# Shaping an antibody interface with Kbp

The target is the potassium binding protein Kbp from Enterobacteriaceae.

Target sequence: MGNIAGISSVDDQVKTTTPAAESQFYTVKSGDTLSAISKQVYGNANLYNKIFEANKPMLKSPEKIYPGQVLRIPEE

Starting antibody Fv: VH: QITLKESGPTLVKPTQTLTLTCTFSGFSLSNIYVAVSWIRQPPGKALEWLASIRRRDKKRYNPSLKSRLTVTKDTSKNQVVLTMTNMDPVDTATYYCARIYGTSLDYWGQGTLVTVSS VL: DIQMTQSPSSLSTSVGDRVTITCRASQDIEKFLAWYQQKPGKAPKLLIYDATKLQSGVASRFSGSGSGTDFTFTISSLQPEDVATYFCQQNFGTDLTFGQGTKLEIK

Structure prediction before any mutation:
């Protein structure tokens, strides 16, 4: 997904007969941790590192997230 | 308005397979925060989680019952179906479907009592 | 699997009293704990999620605290309509497990 710079919205829609590659975005709220976000979006707190790795180099460590950051949420 | 409702047989004989349907409205299983779960409660006893299903057909099962359980969904009908094989009188319980939103079970169906008896 | 031990199993107290119920997890579950109320013949109702957060539409006399392995549920001033069974539930990882419940009565 290299087309994040506001390229046409059509690029976010994968054709219906193949599995869609999806990323969603999450805006960090006050008091969030990556494990809590992981629990909310995957149903499993133990997948927090997948979120961390998908958001390097903006995120420098899994513990250091701040309100207002927009995180990419990769597919499980 | 979010609702869930369980349907299926209320009496099942030992060794038979139970099939329950959860019909829901007011939300979508395409939502990343959402799952539908099945939970049962024997009369006067604790709640026991059975299975959950979320988007992309991701399924989770109670490990102690996994060999007996199957959960499926039909998103076009807003339905989730639970199948439980080899029923026994100890499986007599009220069966609930409930919505997970994020981290917790925020909406529950009214439940259906399933009696397993000869 | 993660076991939830709830205490006490039953409690009888007076209207206006403070009620405290505890739940212990067999391993660290961070804050992935919820509290539910269940009245006879009814489905459970979510009261508290993420250990401390009050569900929308739930009275402020209900509260939760704790993290890790030890959790507490409190009713600050018991009302007649609070007669029910209360139980905790962990949601760490993929498995859900429930406490055995605390039956609350008014003497």
């Amino acid at each position: 997904m290299g087309n994040i710079a506001g390229i046409s919205s059509v690029d976010d829609q994968v054709k219906t007969t193949t599995p869609a590659a999806e990323s969603q975005f999450y805006t960090v709220k006050s008091g969030d941790t990556l494990s809590a976000i992981s629990k909310q979006v995957y149903g499993n707190a133990n997948l927090y590192n997948k979120i961390f790795e998908a958001n390097k180099p903006m995120l420098k460590s899994p513990e250091k997230i701040y309100p207002g950051q927009v995180l990419r949420i990769p597919e499980e | 308005q979010i609702t869930l409702k369980e349907s299926g047989p209320t009496l099942v004989k030992p060794t038979q397979t139970l099939t329950l349907t959860c019909t829901f409205s007011g939300f979508s299983l395409s939502n990343i925060y959402v799952a539908v779960s099945w939970i049962r409660q024997p009369p006067g006893k604790a709640l026991e989680w059975l299975a959950s299903i979320r988007r992309r057909d991701k399924k989770r099962y109670n490990p102690s019952l996994k060999s007996r359980l199957t959960v499926t969904k039909d998103t076009s009908k807003n339905q989730v179906v639970l199948t439980m094989t080899n029923m026994d009188p100890v499986d007599t319980a009220t069966y609930y479907c409930a919505r997970i939103y994020g981290t917790s079970l925020d909406y529950w169906g009214q439940g259906t009592l399933v009696t397993v008896s000869s | 699997d993660i076991q939830m031990t709830q205490s006490p199993s039953s409690l009888s107290t007076s209207v206006g009293d403070r009620v405290t119920i505890t739940c212990r997890a067999s391993q660290d579950i961070e804050k992935f704990l919820a509290w539910y109320q269940q009245k006879p013949g009814k489905a459970p109702k979510l009261l508290i999620y993420d250990a401390t957060k009050l569900q929308s539409g739930v009275a402020s006399r209900f509260s939760g605290s704790g993290s890790g392995t030890d959790f507490t549920f409190t009713i600050s001033s018991l009302q007649p309509e609070d007669v029910a069974t209360y139980f905790c539930q962990q949601n760490f990882g993929t498995d859900l497990t429930f406490g055995q419940g605390t039956k609350l009565e008014i003497k």

All structures and binding effects described here are computed, not measured.

## Around target residues 35 to 45

VL F32->M (numbering runs sequentially along each chain), compared with the starting design, is predicted to enhance affinity for the target. In CDR-L1, the phenylalanine rests against target A36, K39 and A45. Methionine keeps these contacts and also reaches target S35, suggesting that a flexible side chain follows this helical surface better than a rigid ring. Nearby, VL F92 trades its contact with target N46 for a backbone hydrogen bond to target A45. This mutant becomes the running best.

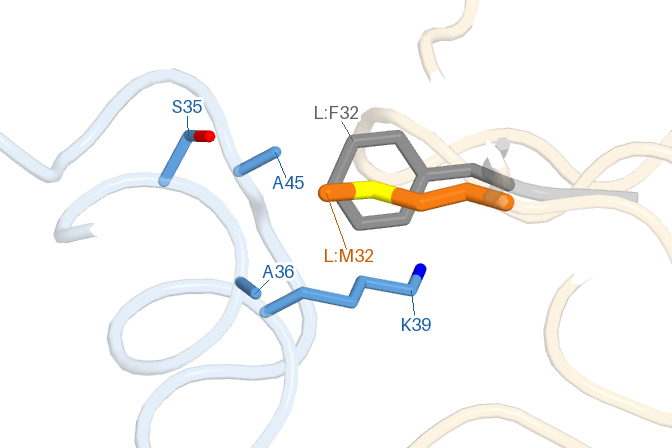
VL F32->M, with the old side chain in gray, the new one in orange, and target S35, A36, K39 and A45 in blue. Dashes in these pictures mark polar contacts in a single prediction; the description keeps to bonds found in a majority of the models.

The mutant VH R54->L preserves predicted target binding. The CDR-H2 arginine lies against target Y42, whereas leucine only grazes target G43. Packing on target V41 and a salt bridge to target E75 disappear, but new interactions, including a salt bridge from VH K58 to target E76, may compensate. The mutation is not kept.

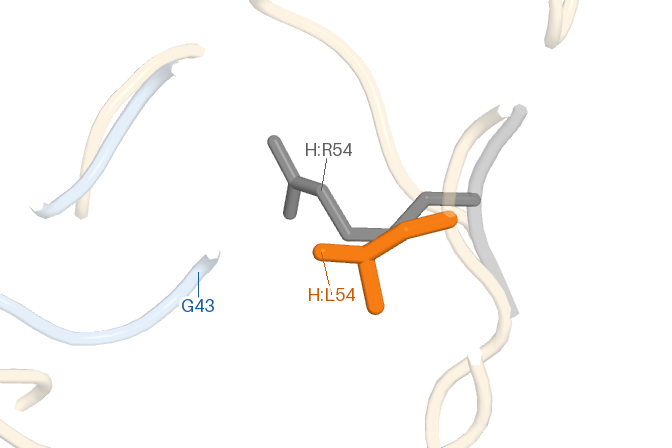
VH R54->L beside target G43, with the old binder superimposed on the new pose.

In terms of predicted binding, VH G102->H with VL F92->Y is neither a gain nor a loss relative to the running best. In CDR-H3, histidine packs against and hydrogen bonds to target Q40, which glycine hardly reaches, but VH T103 loses contact with target K39, possibly offsetting that gain. In CDR-L3, tyrosine engages target A45 just as phenylalanine does. Neither mutation is carried forward.

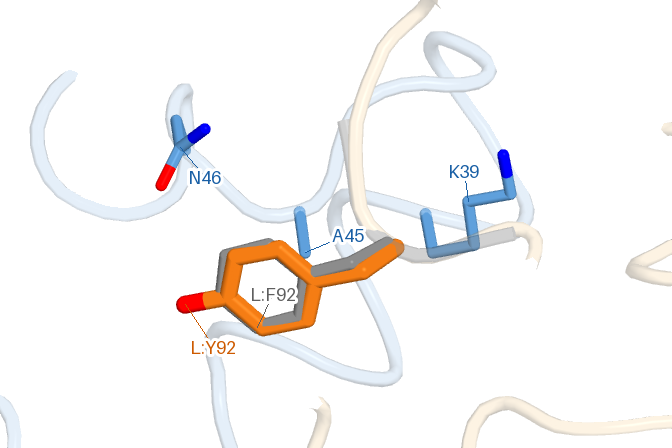
VL F92->Y near target K39, A45 and N46.

VL F92->Y with VL G93->Q, compared with the running best, is predicted to reduce affinity. Tyrosine again holds target A45, while glutamine keeps the glycine's backbone hydrogen bond to target K39 and adds contact with target N46. These contacts do not explain the loss. Since tyrosine is tolerated in the previous pair, suspicion falls on replacing glycine, whose backbone freedom CDR-L3 may need. The pair is dropped.

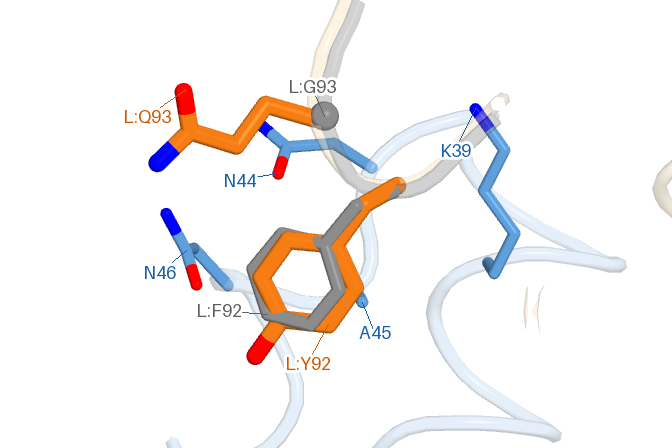
VL F92->Y and VL G93->Q near target K39, N44, A45 and N46, with the old binder superimposed on the new pose.

The mutant combining VH I32->T and VH T103->F has diminished predicted binding. In the running best, VH I32 in CDR-H1 leans on target Q24 and V41, and VH T103 on target K39. The mutant cannot be placed reliably, so its contacts are unknown. Less hydrophobic surface at VH 32 or crowding at VH 103 could be responsible. Neither is kept.

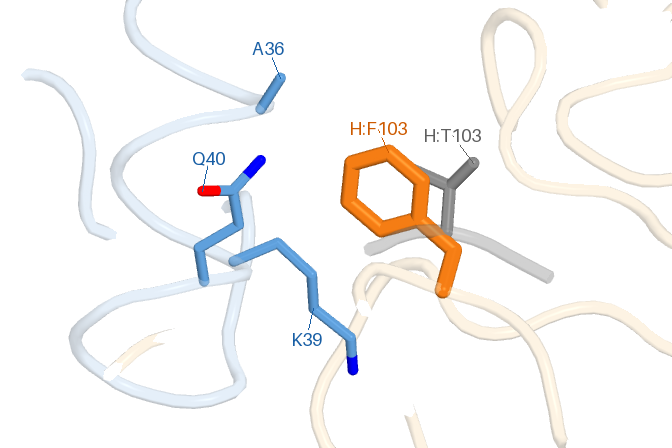
VH T103->F near target A36, K39 and Q40.

In terms of modelled binding, VL M32->F with VL T94->Q is a step backward from the running best. The pair replaces the methionine lying across target S35, A36, K39 and A45, and the threonine touching target N44. No dependable pose emerges. Undoing the earlier favorable mutation probably contributes, which leaves the glutamine's own effect unclear. The running best stands.

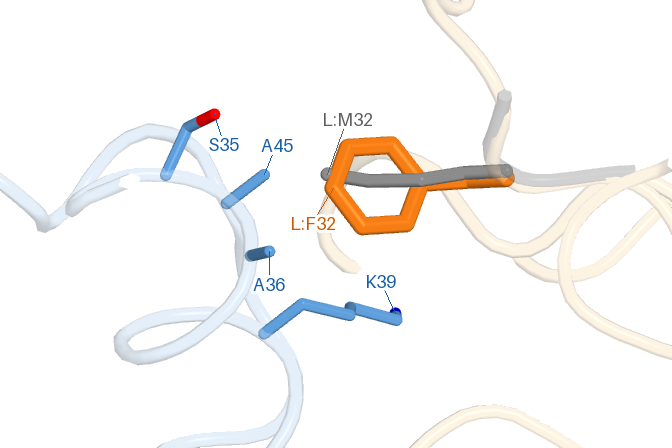
VL M32->F beside target S35, A36, K39 and A45.

## The acidic patch and the light-chain loops

VH R55->K with VL G93->S is predicted to reduce affinity relative to the running best. The CDR-H2 arginine forms a salt bridge with target E75, while lysine, despite sharing its charge, merely brushes target Q24. Serine retains the backbone hydrogen bond to target K39. The cost may lie in losing arginine's reach, glycine's flexibility or both, and the pair is set aside.

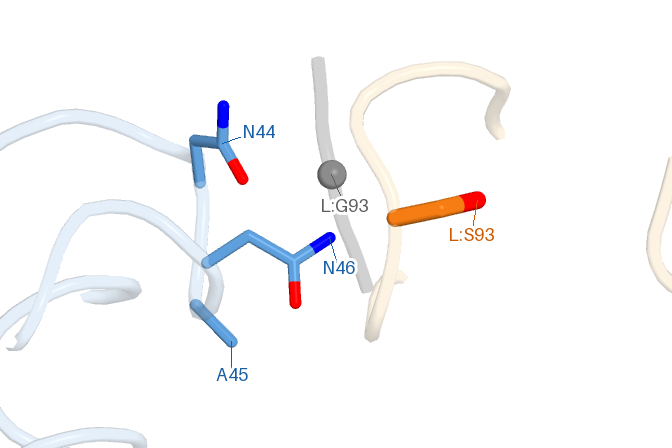
VL G93->S near target N44, A45 and N46.

In the mutant carrying VH R56->S and VL G93->R, computed binding is diminished. VH R56 forms salt bridges with target E22 and E75, which a short, neutral serine cannot make. The other mutation puts a long, charged side chain where the binder's backbone meets the positive target K39. Either could hurt, but the new pose is too uncertain to tell. Both are discarded.

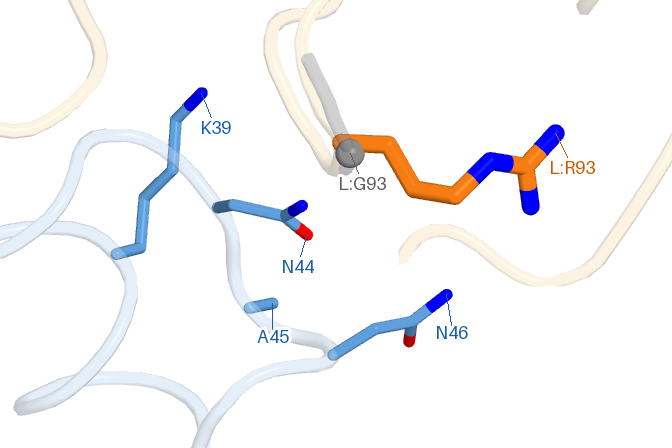
VL G93->R near target K39, N44, A45 and N46.

For predicted binding, VL M32->T with VL F92->I is a large step backward from the running best. Both original residues press on target A45, and VL F92 also hydrogen bonds to its backbone. The replacements are shorter and branch close to the backbone, so they may cover this patch poorly, though there is no trustworthy pose to check. Neither is retained.

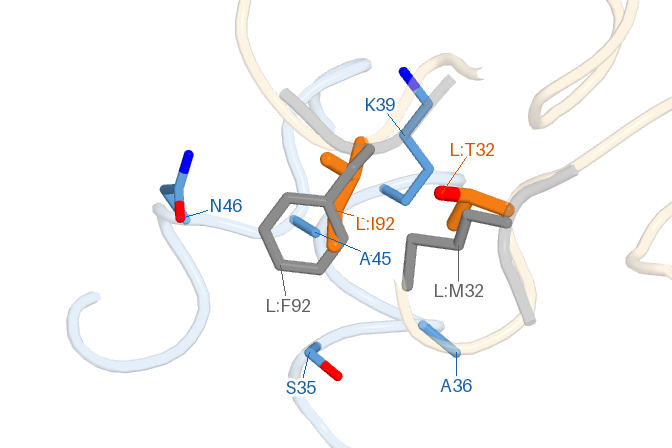
VL M32->T and VL F92->I near target S35, A36, K39, A45 and N46, with the mutant superimposed on the earlier design's pose.

## The target helix and its flanks

VH Y33->W with VL G93->Y, compared with the running best, is predicted to reduce affinity sharply. VH Y33 in CDR-H1 sits against target Q40 and V41, and VL G93 bonds through its backbone to target K39. Adding bulk at both sites may prevent a close approach, but the mutant's placement is unresolved. The running best is unchanged.

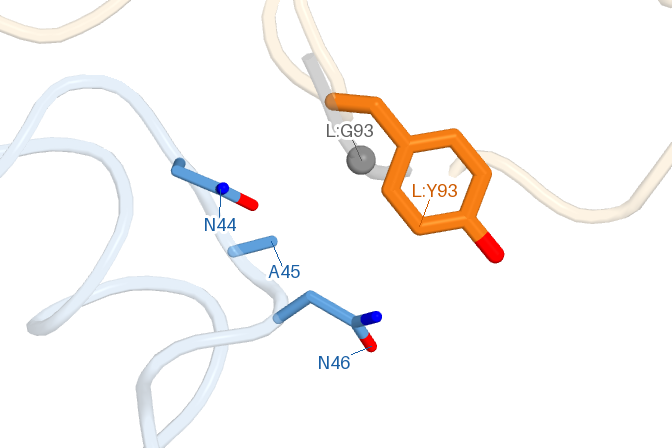
VL G93->Y near target N44, A45 and N46.

The mutant with VH Y33->K and VH T103->Q shows diminished predicted binding. Lysine gives up the tyrosine's packing on target Q40 and V41 and brings a positive charge close to target K29. Glutamine touches target K39 as threonine does. Repulsion and lost packing are plausible causes, although the mutations are not tested apart. Both are dropped.

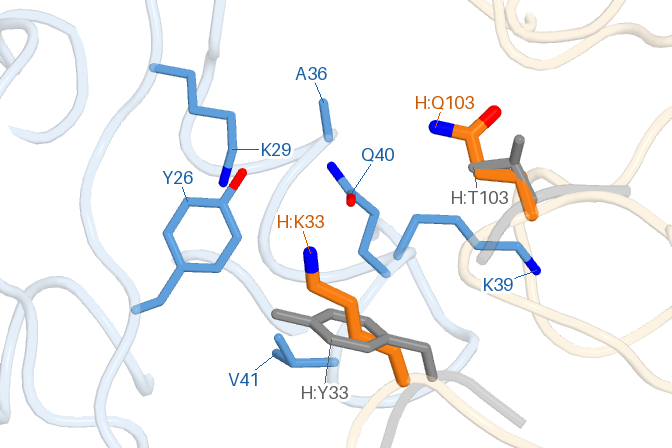
VH Y33->K and VH T103->Q among target Y26, K29, K39, Q40 and V41.

In terms of computed binding, VH I32->P with VH R60->K is a step backward from the running best. Proline only skims target Q24 and V41, where isoleucine packs. In CDR-H2, arginine hydrogen bonds to the backbone of target Y42 and forms a salt bridge with target E76. Lysine instead bonds to the backbone of target G43 and sits near the like charge of target K39. Looser packing and poorer charge pairing may both matter, and neither mutation is kept.

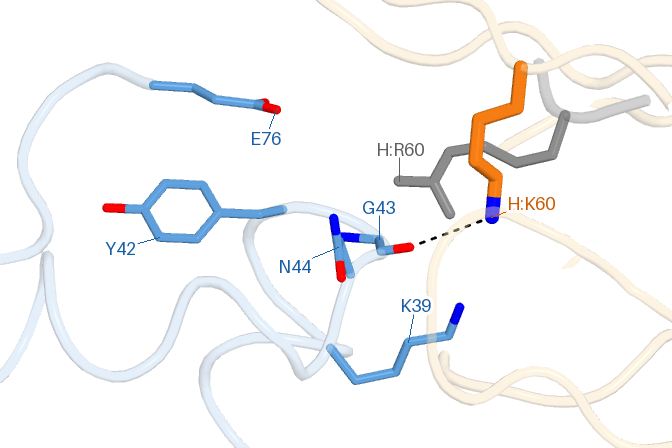
VH R60->K near target K39, Y42, G43 and E76.

VH I32->F with VH T103->S, compared with the running best, is predicted to enhance affinity greatly. Their partners stay the same: target Q24 and V41 for VH 32, and target K39 for VH 103. Around them, however, VH Y33 and VH G102 gain backbone hydrogen bonds to target Q40, and VH Y101 settles against it. VH Y33 loses contact with target V41, and VH R55 its salt bridge to target E75. The larger ring and smaller serine may together seat the heavy-chain loops more snugly, but neither earns the credit alone. This mutant becomes the running best.

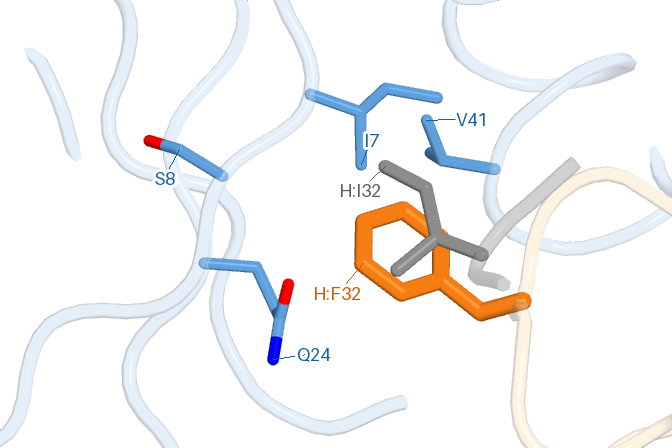
VH I32->F near target I7, S8, Q24 and V41.

The mutant VL E30->Y has greatly diminished predicted binding. The CDR-L1 glutamate hydrogen bonds to target S35, whereas tyrosine finds no lasting contact, and VH Y101 also loses its packing on target Q40. A carboxylate is a good partner for a serine hydroxyl, and this single mutation suggests that the pairing helps anchor the interface. Glutamate stays.

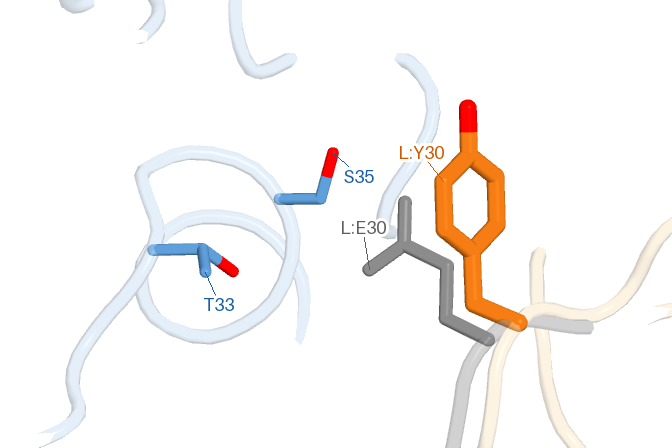
VL E30->Y beside target T33 and S35.

In terms of predicted binding, VH Y33->Q with VH I100->E is an improvement over the running best. Glutamine keeps the tyrosine's packing and backbone hydrogen bond at target Q40 and adds contact with target Y26, so a ring appears dispensable here. In CDR-H3, isoleucine has no stable target contact, while glutamate just reaches target K39 and may offer some charge attraction. VH R55 also regains its salt bridge to target E75. The contributions cannot be separated, and both mutations are kept.

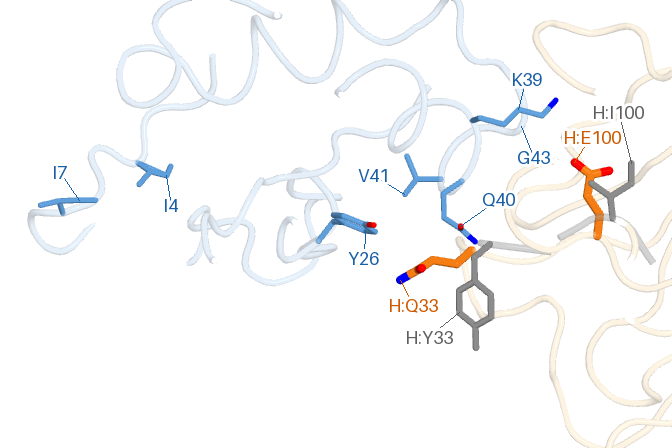
VH Y33->Q and VH I100->E near target Y26, K39, Q40 and V41.

## The whole interface

The overall best design carries VL F32->M, VH I32->F, VH Y33->Q, VH I100->E and VH T103->S. It is predicted to bind far better than the starting design, and its interface is modelled with confidence.

Final sequence: VH: QITLKESGPTLVKPTQTLTLTCTFSGFSLSNFQVAVSWIRQPPGKALEWLASIRRRDKKRYNPSLKSRLTVTKDTSKNQVVLTMTNMDPVDTATYYCAREYGSSLDYWGQGTLVTVSS VL: DIQMTQSPSSLSTSVGDRVTITCRASQDIEKMLAWYQQKPGKAPKLLIYDATKLQSGVASRFSGSGSGTDFTFTISSLQPEDVATYFCQQNFGTDLTFGQGTKLEIK

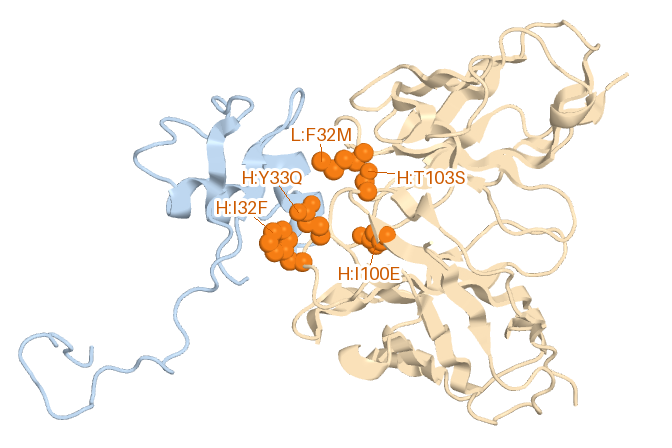
The final complex, with the target in pale blue, the binder in pale orange and side chains that differ from the start as orange spheres.

The predictions favor a binder that surrounds target K39 and Q40 with backbone hydrogen bonds, from VL N91 and VL G93 to the former and from VH Q33 and VH G102 to the latter. On the light chain, they favor a flexible hydrophobic methionine at VL 32, an aromatic ring at VL 92 against target A45, and glutamate at VL 30 facing target S35. On the heavy chain, the evidence comes in pairs: phenylalanine at VH 32 with a small serine at VH 103, and neutral glutamine at VH 33 with acidic glutamate at VH 100. Arginines at VH 55 and VH 56 complement target E22 and E75.

The predictions disfavor tyrosine at VL 30. Less certainly, because the mutations come paired, they also argue against replacing VL G93, putting short branched residues at VL 32 and VL 92, and placing lysines close to target K29 or K39.